# Tuning a minibinder against a probable chorismate pyruvate-lyase

The starting design is a 65-residue minibinder that rests three helices against its target, a probable chorismate pyruvate-lyase from Gammaproteobacteria. All structures and binding changes here are computed predictions, not experimental observations.

Target sequence: MYALQPLGYHPKESNWQDYHHFTSSQLPGKVRPWLLDRGSLTQRLIKSSKGQFKVQVLSQQWQRPRLSEATLLGLQHREMAIIREVALLCAGQPWVFARSVIPASSLVGRLRRLRKFNDSSLGEMLFRDPSMRRYPFQIAAIDGQSPQLPASMQASGQLWGRRCRFELAARPIMVSEIFLPDFIP

Starting binder: MKKNKDLTPMEVFKLANKLIEENKDKIKSLRDFYEIIKKEGLTPEQIIWGMAWFIIVSYIEGYLN

The two are predicted to dock like this:
């Protein structure tokens, strides 16, 4: 039976889809308001944990992004990227696993063009519309045994994640969050 | 001592983290962070690295509105 396997599914990655592909009934009520919230996840976590919020850095290194991440970022191949993985701890419990991807091309590409800017004109470029963009979320059901989670965070059952492409001066970056089993808002 | 103009992306991220921590009560927007980091003697490209890093950290730590 091939139920719920989308075109292009890869066994090591979840099926990331624009949030418009999901009805409310497909998203668990516990995580649904968090998956769809366009506001600050972290401010919401701080409020839910009554200020008992910490970021635990798990890794930060150059790696190749996953195929679906490269696709979201519009990369022609899985070029090297700075990848940061953290646990968002609420009252000492890991509620969210967060992963960020900054492709090398977003860091080093257009140096010659930037040499023209002094500090004043750089600010004008950065803050004119539309130099900064936030794209609609993608959402996925995440197998708790997925390699998208660190081994220490794998779990039985199904989890849910979201991710977002950002651009600054046409330079894409990505952030994703997976809500972990201890997530009890 | 390494001059700021020679900092690598990872070193700029460390500087950005330091600036965020030192100024967390003042930072309410991307522009606030830009006004802080632009004073550090960075190249325009390095400032963009720090701003990209701030987006990631602020998304996680709640400074981006």

Helix 3 supplies most of the interface. Its Ile55, Ile56 and Ile60 lie on a largely hydrophobic face of the target's strands, while its Trp49 hydrogen-bonds to the backbone of target Leu107. From helix 1, Met10 and Phe13 meet target Ile82. From helix 2, Leu30, Arg31 and Tyr34 gather around target Phe127. This design is the first running best.

## Trial 1

Binder proline 44 goes to leucine, isoleucine 48 to valine and glycine 62 to tyrosine. The predicted effect on binding is strongly unfavorable.

Originally, Pro44 and Ile48 touch target Leu114, and Gly62's backbone hydrogen-bonds to target Gln43. The variant cannot be placed reliably, so its contacts are unknown. A bulky ring may not fit where glycine sits, but any of the swaps could be responsible.

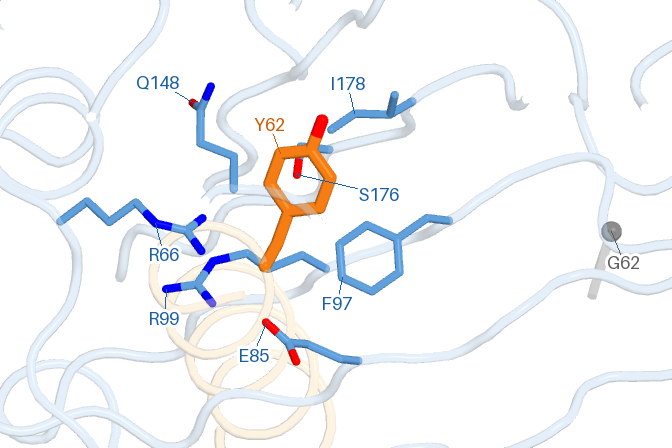
Glycine 62 to tyrosine, overlaid on the earlier pose, with the old residue gray, the new orange, and target residues including Glu85, Phe97 and Arg99 blue. Here and below, any dashes link polar atoms that lie close in one sampled model; the text counts only contacts that most of the models share.

## Trial 2

The swaps are tryptophan 49 to alanine, alanine 52 to arginine and glutamate 61 to glutamine. This variant's predicted grip on the target is far looser than before.

No dependable pose emerges. Alanine lacks the ring that Trp49 lays against target Leu107, and arginine would bring a long, charged side chain close to target Leu168 and Ile173. Both are plausible costs, though neither is isolated.

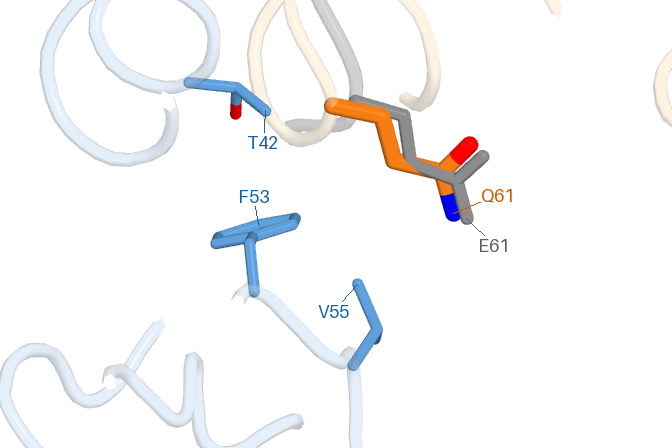
Glutamate 61 to glutamine, overlaid on the earlier pose beside target Thr42, Phe53 and Val55.

## Trial 3

Proline 44 goes to valine, glutamate 45 to asparagine and glutamate 61 to tyrosine. In silico, these swaps should lower affinity sharply.

The original residues touch target Leu114, Leu111 and Val55, respectively. Changing both ends of helix 3 may unseat it, but the variant's placement is too uncertain to tell.

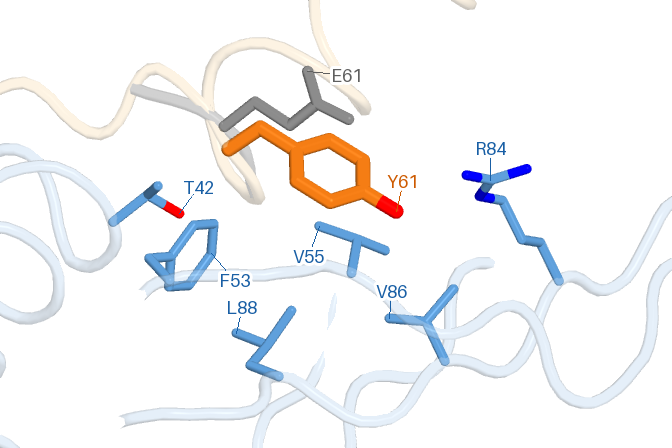
Glutamate 61 to tyrosine, overlaid on the earlier pose near target Val55, Arg84 and Val86.

## Trial 4

Glutamate 45 to tyrosine comes with isoleucine 56 to leucine. The prediction for the pair is strongly unfavorable.

Ile56 normally nestles among target Ser100, Ile102 and Ile173. Leucine branches differently and might fit poorly, but without a trustworthy pose, Tyr45 is just as much a suspect.

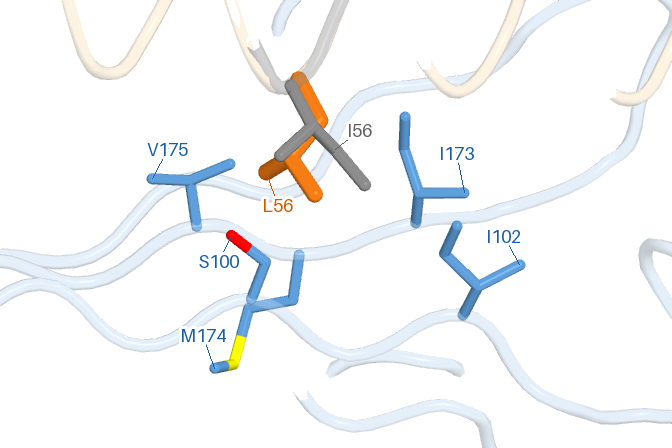
Isoleucine 56 to leucine, overlaid on the earlier pose among target Ser100, Ile102 and Ile173.

## Trial 5

The only swap is phenylalanine 13 to tryptophan. The modelled grip is looser than before.

Trp13 keeps target Ile82 and Ile102 and also reaches target Gln60. Elsewhere, binder Tyr59 loses its hydrogen bond to target Arg162 and its contact with target Val175. The larger ring may shift the binder enough to outweigh any local gain.

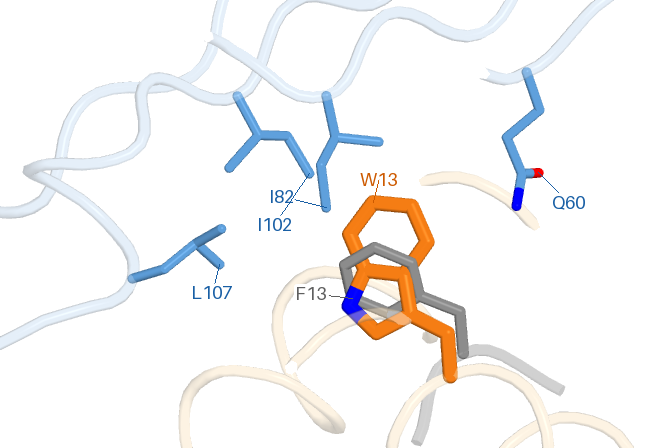
Phenylalanine 13 to tryptophan, with target Gln60, Ile82, Ile102 and Leu107.

## Trial 6

Phenylalanine 13 to tryptophan is combined with arginine 31 to glutamine and isoleucine 56 to valine. By calculation, the set should lower affinity.

Each helix has a contact residue changed, and no reliable pose results. Trp13 is a reasonable suspect given trial 5, but the other swaps cannot be judged separately.

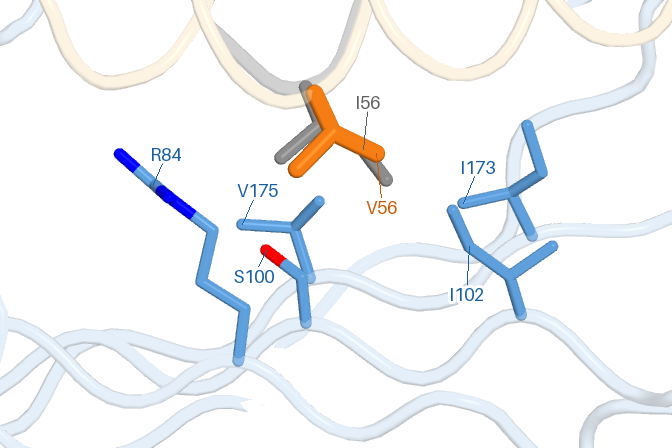
Isoleucine 56 to valine, with target Ser100, Ile102 and Ile173.

## Trial 7

Proline 44 goes to tyrosine, isoleucine 48 to glutamate and glutamate 61 to alanine. The computed effect is unfavorable.

Ile48 sits against target Leu114, Leu122 and Arg171. Glutamate could pair with the arginine, but burying a charge beside leucines is usually costly. That remains a guess, since the new pose is uncertain.

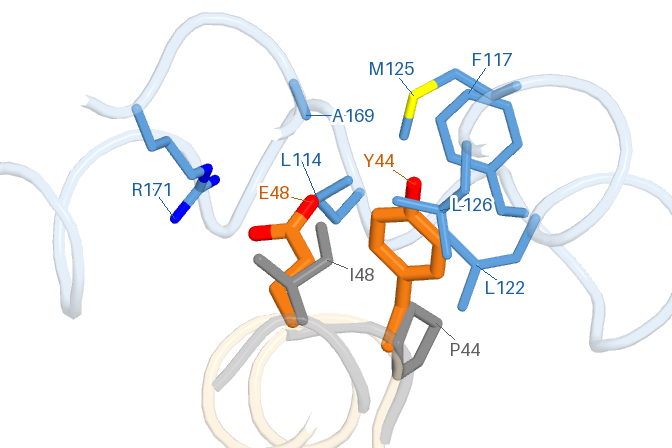
Isoleucine 48 to glutamate and proline 44 to tyrosine, overlaid on the earlier pose near target Leu114, Leu122 and Arg171.

## Trial 8

The swaps are arginine 31 to lysine, lysine 38 to histidine and methionine 51 to serine. The expected grip is looser, so the starting design remains the running best.

Lys31 still meets target Phe127, and position 38 has little contact either way. Ser51 touches target Leu126 instead of Phe127, while binder Tyr34 loses its hydrogen bond to the backbone of target Gly123. A small polar residue probably covers this greasy patch poorly, although it is not tested alone.

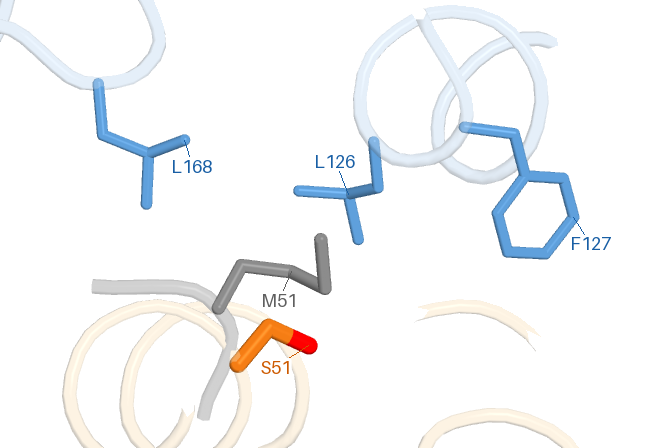
Methionine 51 to serine, with target Leu126, Phe127 and Leu168.

## Trial 9

Tryptophan 53 goes to phenylalanine and tyrosine 63 to phenylalanine. In silico, the pair should raise affinity, and both swaps enter the running best.

Trp53 touches target Gln60, Arg84 and Ile102, whereas Phe53 keeps only the arginine. Position 63 has no lasting contact in either form. Binder Tyr59 also loses its hydrogen bond to target Arg162, and binder Ile60 leaves target Leu88 and Ala98. These contacts do not explain the gain.

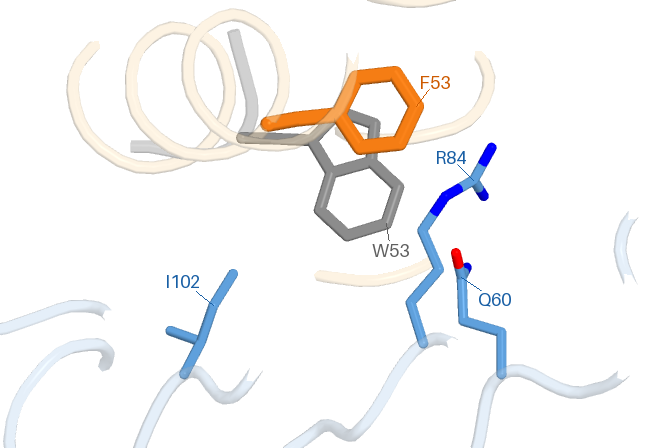
Tryptophan 53 to phenylalanine, with target Gln60, Arg84 and Ile102.

## Trial 10

Proline 9 to glutamate comes with isoleucine 60 to valine. The predicted effect is strongly unfavorable.

Glu9 keeps target Leu107 and adds target Trp62. Val60 touches target Val175 and makes a backbone hydrogen bond to target Thr42, where the running best's Ile60 has no stable contact. The added contacts leave the loss unexplained, though a charge between hydrophobic neighbors may contribute.

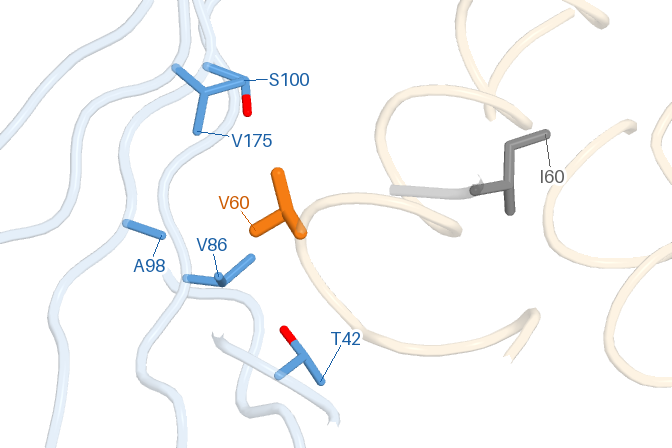
Isoleucine 60 to valine, with the old binder overlaid on the new pose near target Thr42, Ala98 and Val175.

## Trial 11

The only swap is tyrosine 59 to histidine. The modelled grip is tighter than before, and His59 joins the running best.

Histidine gives up target Leu41 and Arg162, keeps target Phe137, Phe166 and Val175, and hydrogen-bonds to target Glu177. Next door, binder Ile60 regains target Leu88 and Ala98, and the backbone of binder Glu61 bonds to target Thr42. The smaller ring seems to give the target's carboxylate a partner while letting the helix end settle.

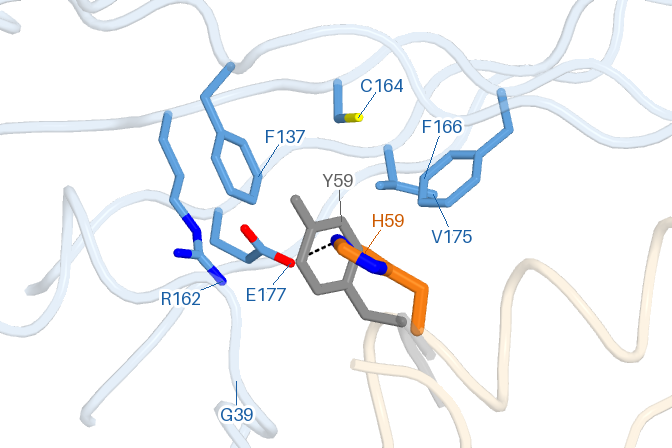
Tyrosine 59 to histidine, with target Phe137, Phe166, Val175 and Glu177.

## Trial 12

Tryptophan 49 goes to threonine and isoleucine 56 to valine. Computationally, the pair should lower affinity.

Thr49 still touches target Leu107 but loses the hydrogen bond to its backbone, and Val56 no longer reaches target Ile173. The running best's salt bridge from binder Glu45 to target Arg171 also disappears. Threonine is probably too short to replace the indole, though the swaps are not separated.

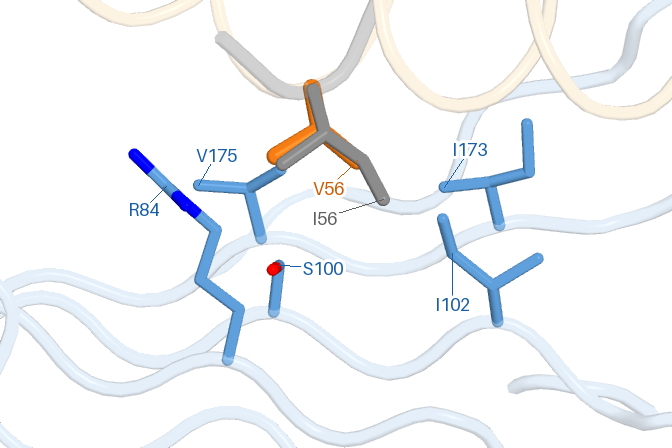
Isoleucine 56 to valine, beside target Ser100, Ile102 and Ile173.

## Trial 13

Phenylalanine 13 to tryptophan is paired with glycine 62 to alanine. The prediction is strongly unfavorable.

Trp13 again adds target Gln60. Ala62 loses glycine's backbone hydrogen bond to target Thr42 and only grazes that region, while binder Ile60 slips off target Val175. The binder's loop may need glycine's flexibility, but Trp13 is already a predicted liability on its own.

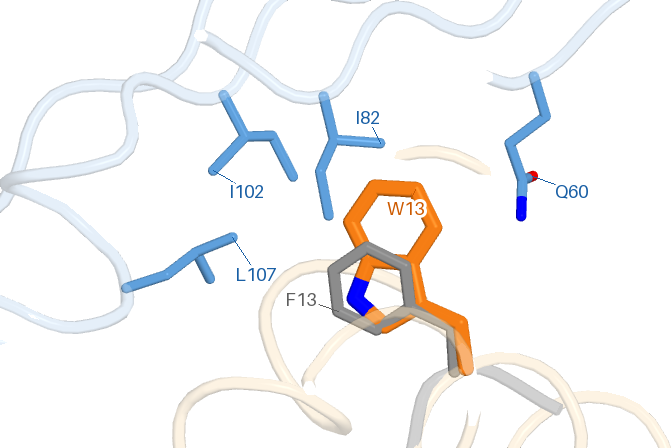
Phenylalanine 13 to tryptophan, beside target Gln60, Ile82 and Ile102.

## Trial 14

The swaps are leucine 30 to valine and glutamate 45 to glycine. The computed grip is looser than before.

Val30 keeps target Met132 and adds target Phe127. Gly45 cannot form the salt bridge to target Arg171, and binder Ile48 loses that arginine too. The missing charge pair and glycine's poor helix propensity are both plausible causes.

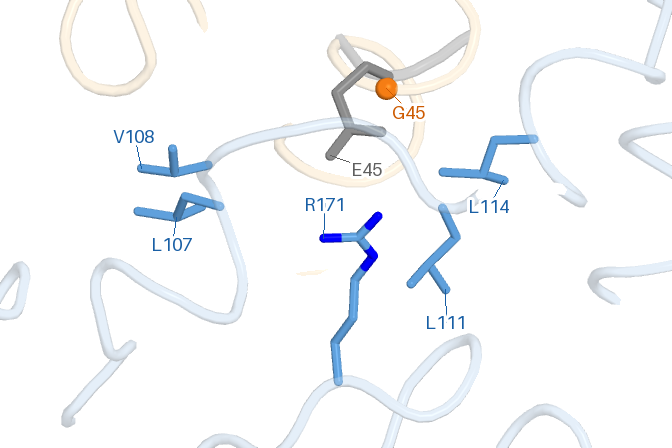
Glutamate 45 to glycine, with target Leu111, Leu114 and Arg171.

## Trial 15

Glutamate 45 goes to aspartate, alanine 52 to leucine and isoleucine 56 to valine. In silico, the set should raise affinity, and all three swaps enter the running best.

Asp45 keeps the salt bridge to target Arg171 and hydrogen-bonds to the backbone of target Arg110 and Leu111. Where Ala52 hardly reaches the surface, Leu52 fits against target Ser106, Leu168, Arg171 and Ile173. Val56 gives up that isoleucine. The shorter acid appears to suit the loop, and leucine to fill a gap, but the credit belongs to the set.

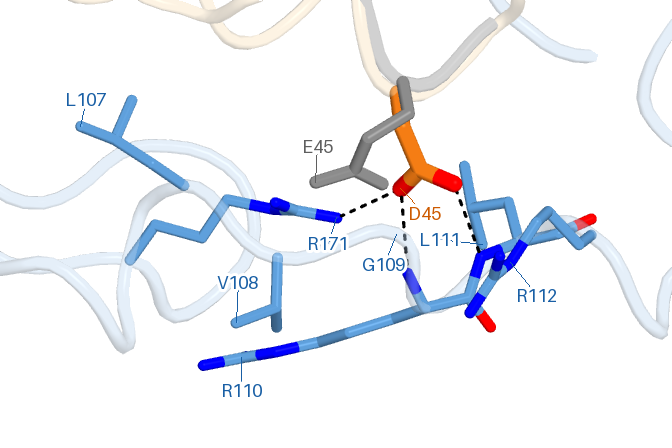
Glutamate 45 to aspartate, with target Gly109, Arg110, Leu111 and Arg171.

## Trial 16

Aspartate 45 goes to glutamate, leucine 52 to alanine and histidine 59 to tyrosine. The expected effect on binding is unfavorable.

Glu45 retains the salt bridge but bonds to the backbone of target Gly109 instead of Arg110 and Leu111. Ala52 leaves its gap mostly empty, and Tyr59 lacks the bond to target Glu177. Since Val56 stays, the comparison supports Asp45, Leu52 and His59 as a group.

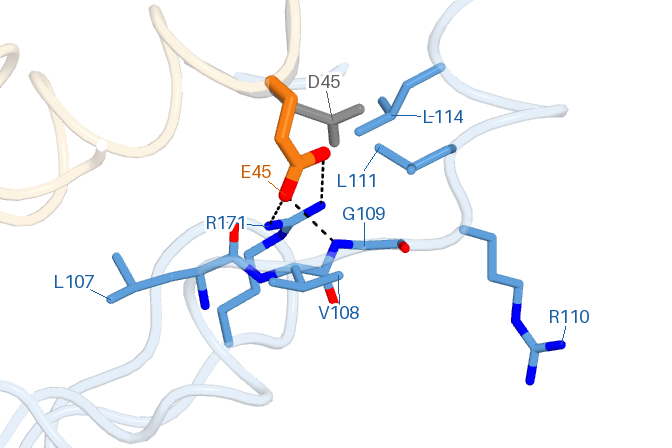
Aspartate 45 to glutamate, with target Gly109, Leu114 and Arg171.

## Trial 17

The only swap is glutamate 61 to serine. The predicted grip is about as tight as before, and the running best keeps Glu61.

Glutamate touches target Val55 and forms a salt bridge with target Arg84, whereas serine merely brushes target Arg38 and Gly39. Binder Trp49 and Gly62 lose hydrogen bonds, while binder Leu64 picks up target Met132. The contacts do not show why these losses cost so little.

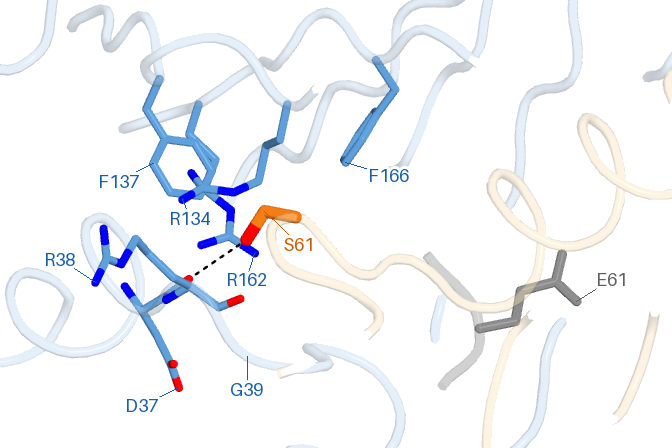
Glutamate 61 to serine, with the old binder overlaid on the new pose near target Asp37, Arg38 and Gly39.

## Trial 18

Methionine 51 goes to tyrosine. By calculation, this should lower affinity sharply, and the swap is not kept.

Tyr51 retains target Leu168 and adds target Leu126 and Phe127. However, binder Pro44 loses target Leu111 and Leu122, and binder Asp45 loses its bond to the backbone of target Arg110. The rigid ring may act as a wedge, lifting the start of helix 3.

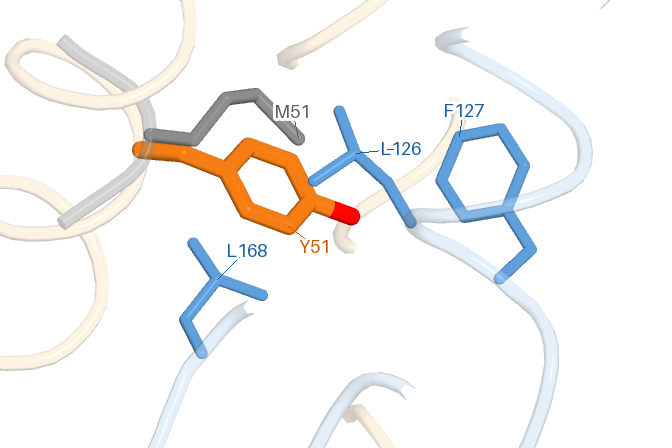
Methionine 51 to tyrosine, with target Leu126, Phe127 and Leu168.

## What this target wants

The overall best is the design from trial 15: MKKNKDLTPMEVFKLANKLIEENKDKIKSLRDFYEIIKKEGLTPDQIIWGMLFFIVVSHIEGFLN

It differs from the start by Asp45, Leu52, Phe53, Val56, His59 and Phe63. Its predicted binding is far better, and its interface is modelled with confidence.

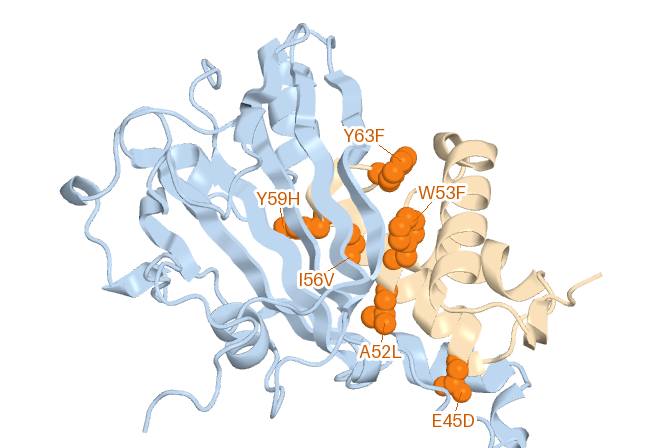
The final complex, with the target pale blue, the binder pale orange and the side chains changed from the start as orange spheres.

The predictions favor a hydrophobic helix 3 with a polar anchor near each end. On the binder, that means aspartate at 45 for target Arg171 and the nearby loop backbone, and histidine at 59 for target Glu177. Of the retained swaps, only His59 is tested alone. Aliphatic side chains at binder positions 48, 52, 55, 56 and 60 cover the target's nonpolar surface, with Trp49 on target Leu107 and Phe53 on target Arg84. Binder Phe13 and Tyr34 add aromatic support from the other helices, while position 61 tolerates serine.

The predictions argue against extra bulk in the form of tryptophan at binder position 13 or tyrosine at 51. Less certainly, because those swaps come in groups, they also disfavor removing the acid at 45, shrinking Trp49 or Met51, putting a charge at 9 or 48, and replacing Pro44 or Gly62. Overall, they favor side chains that fill the available room while leaving the rest of the interface seated.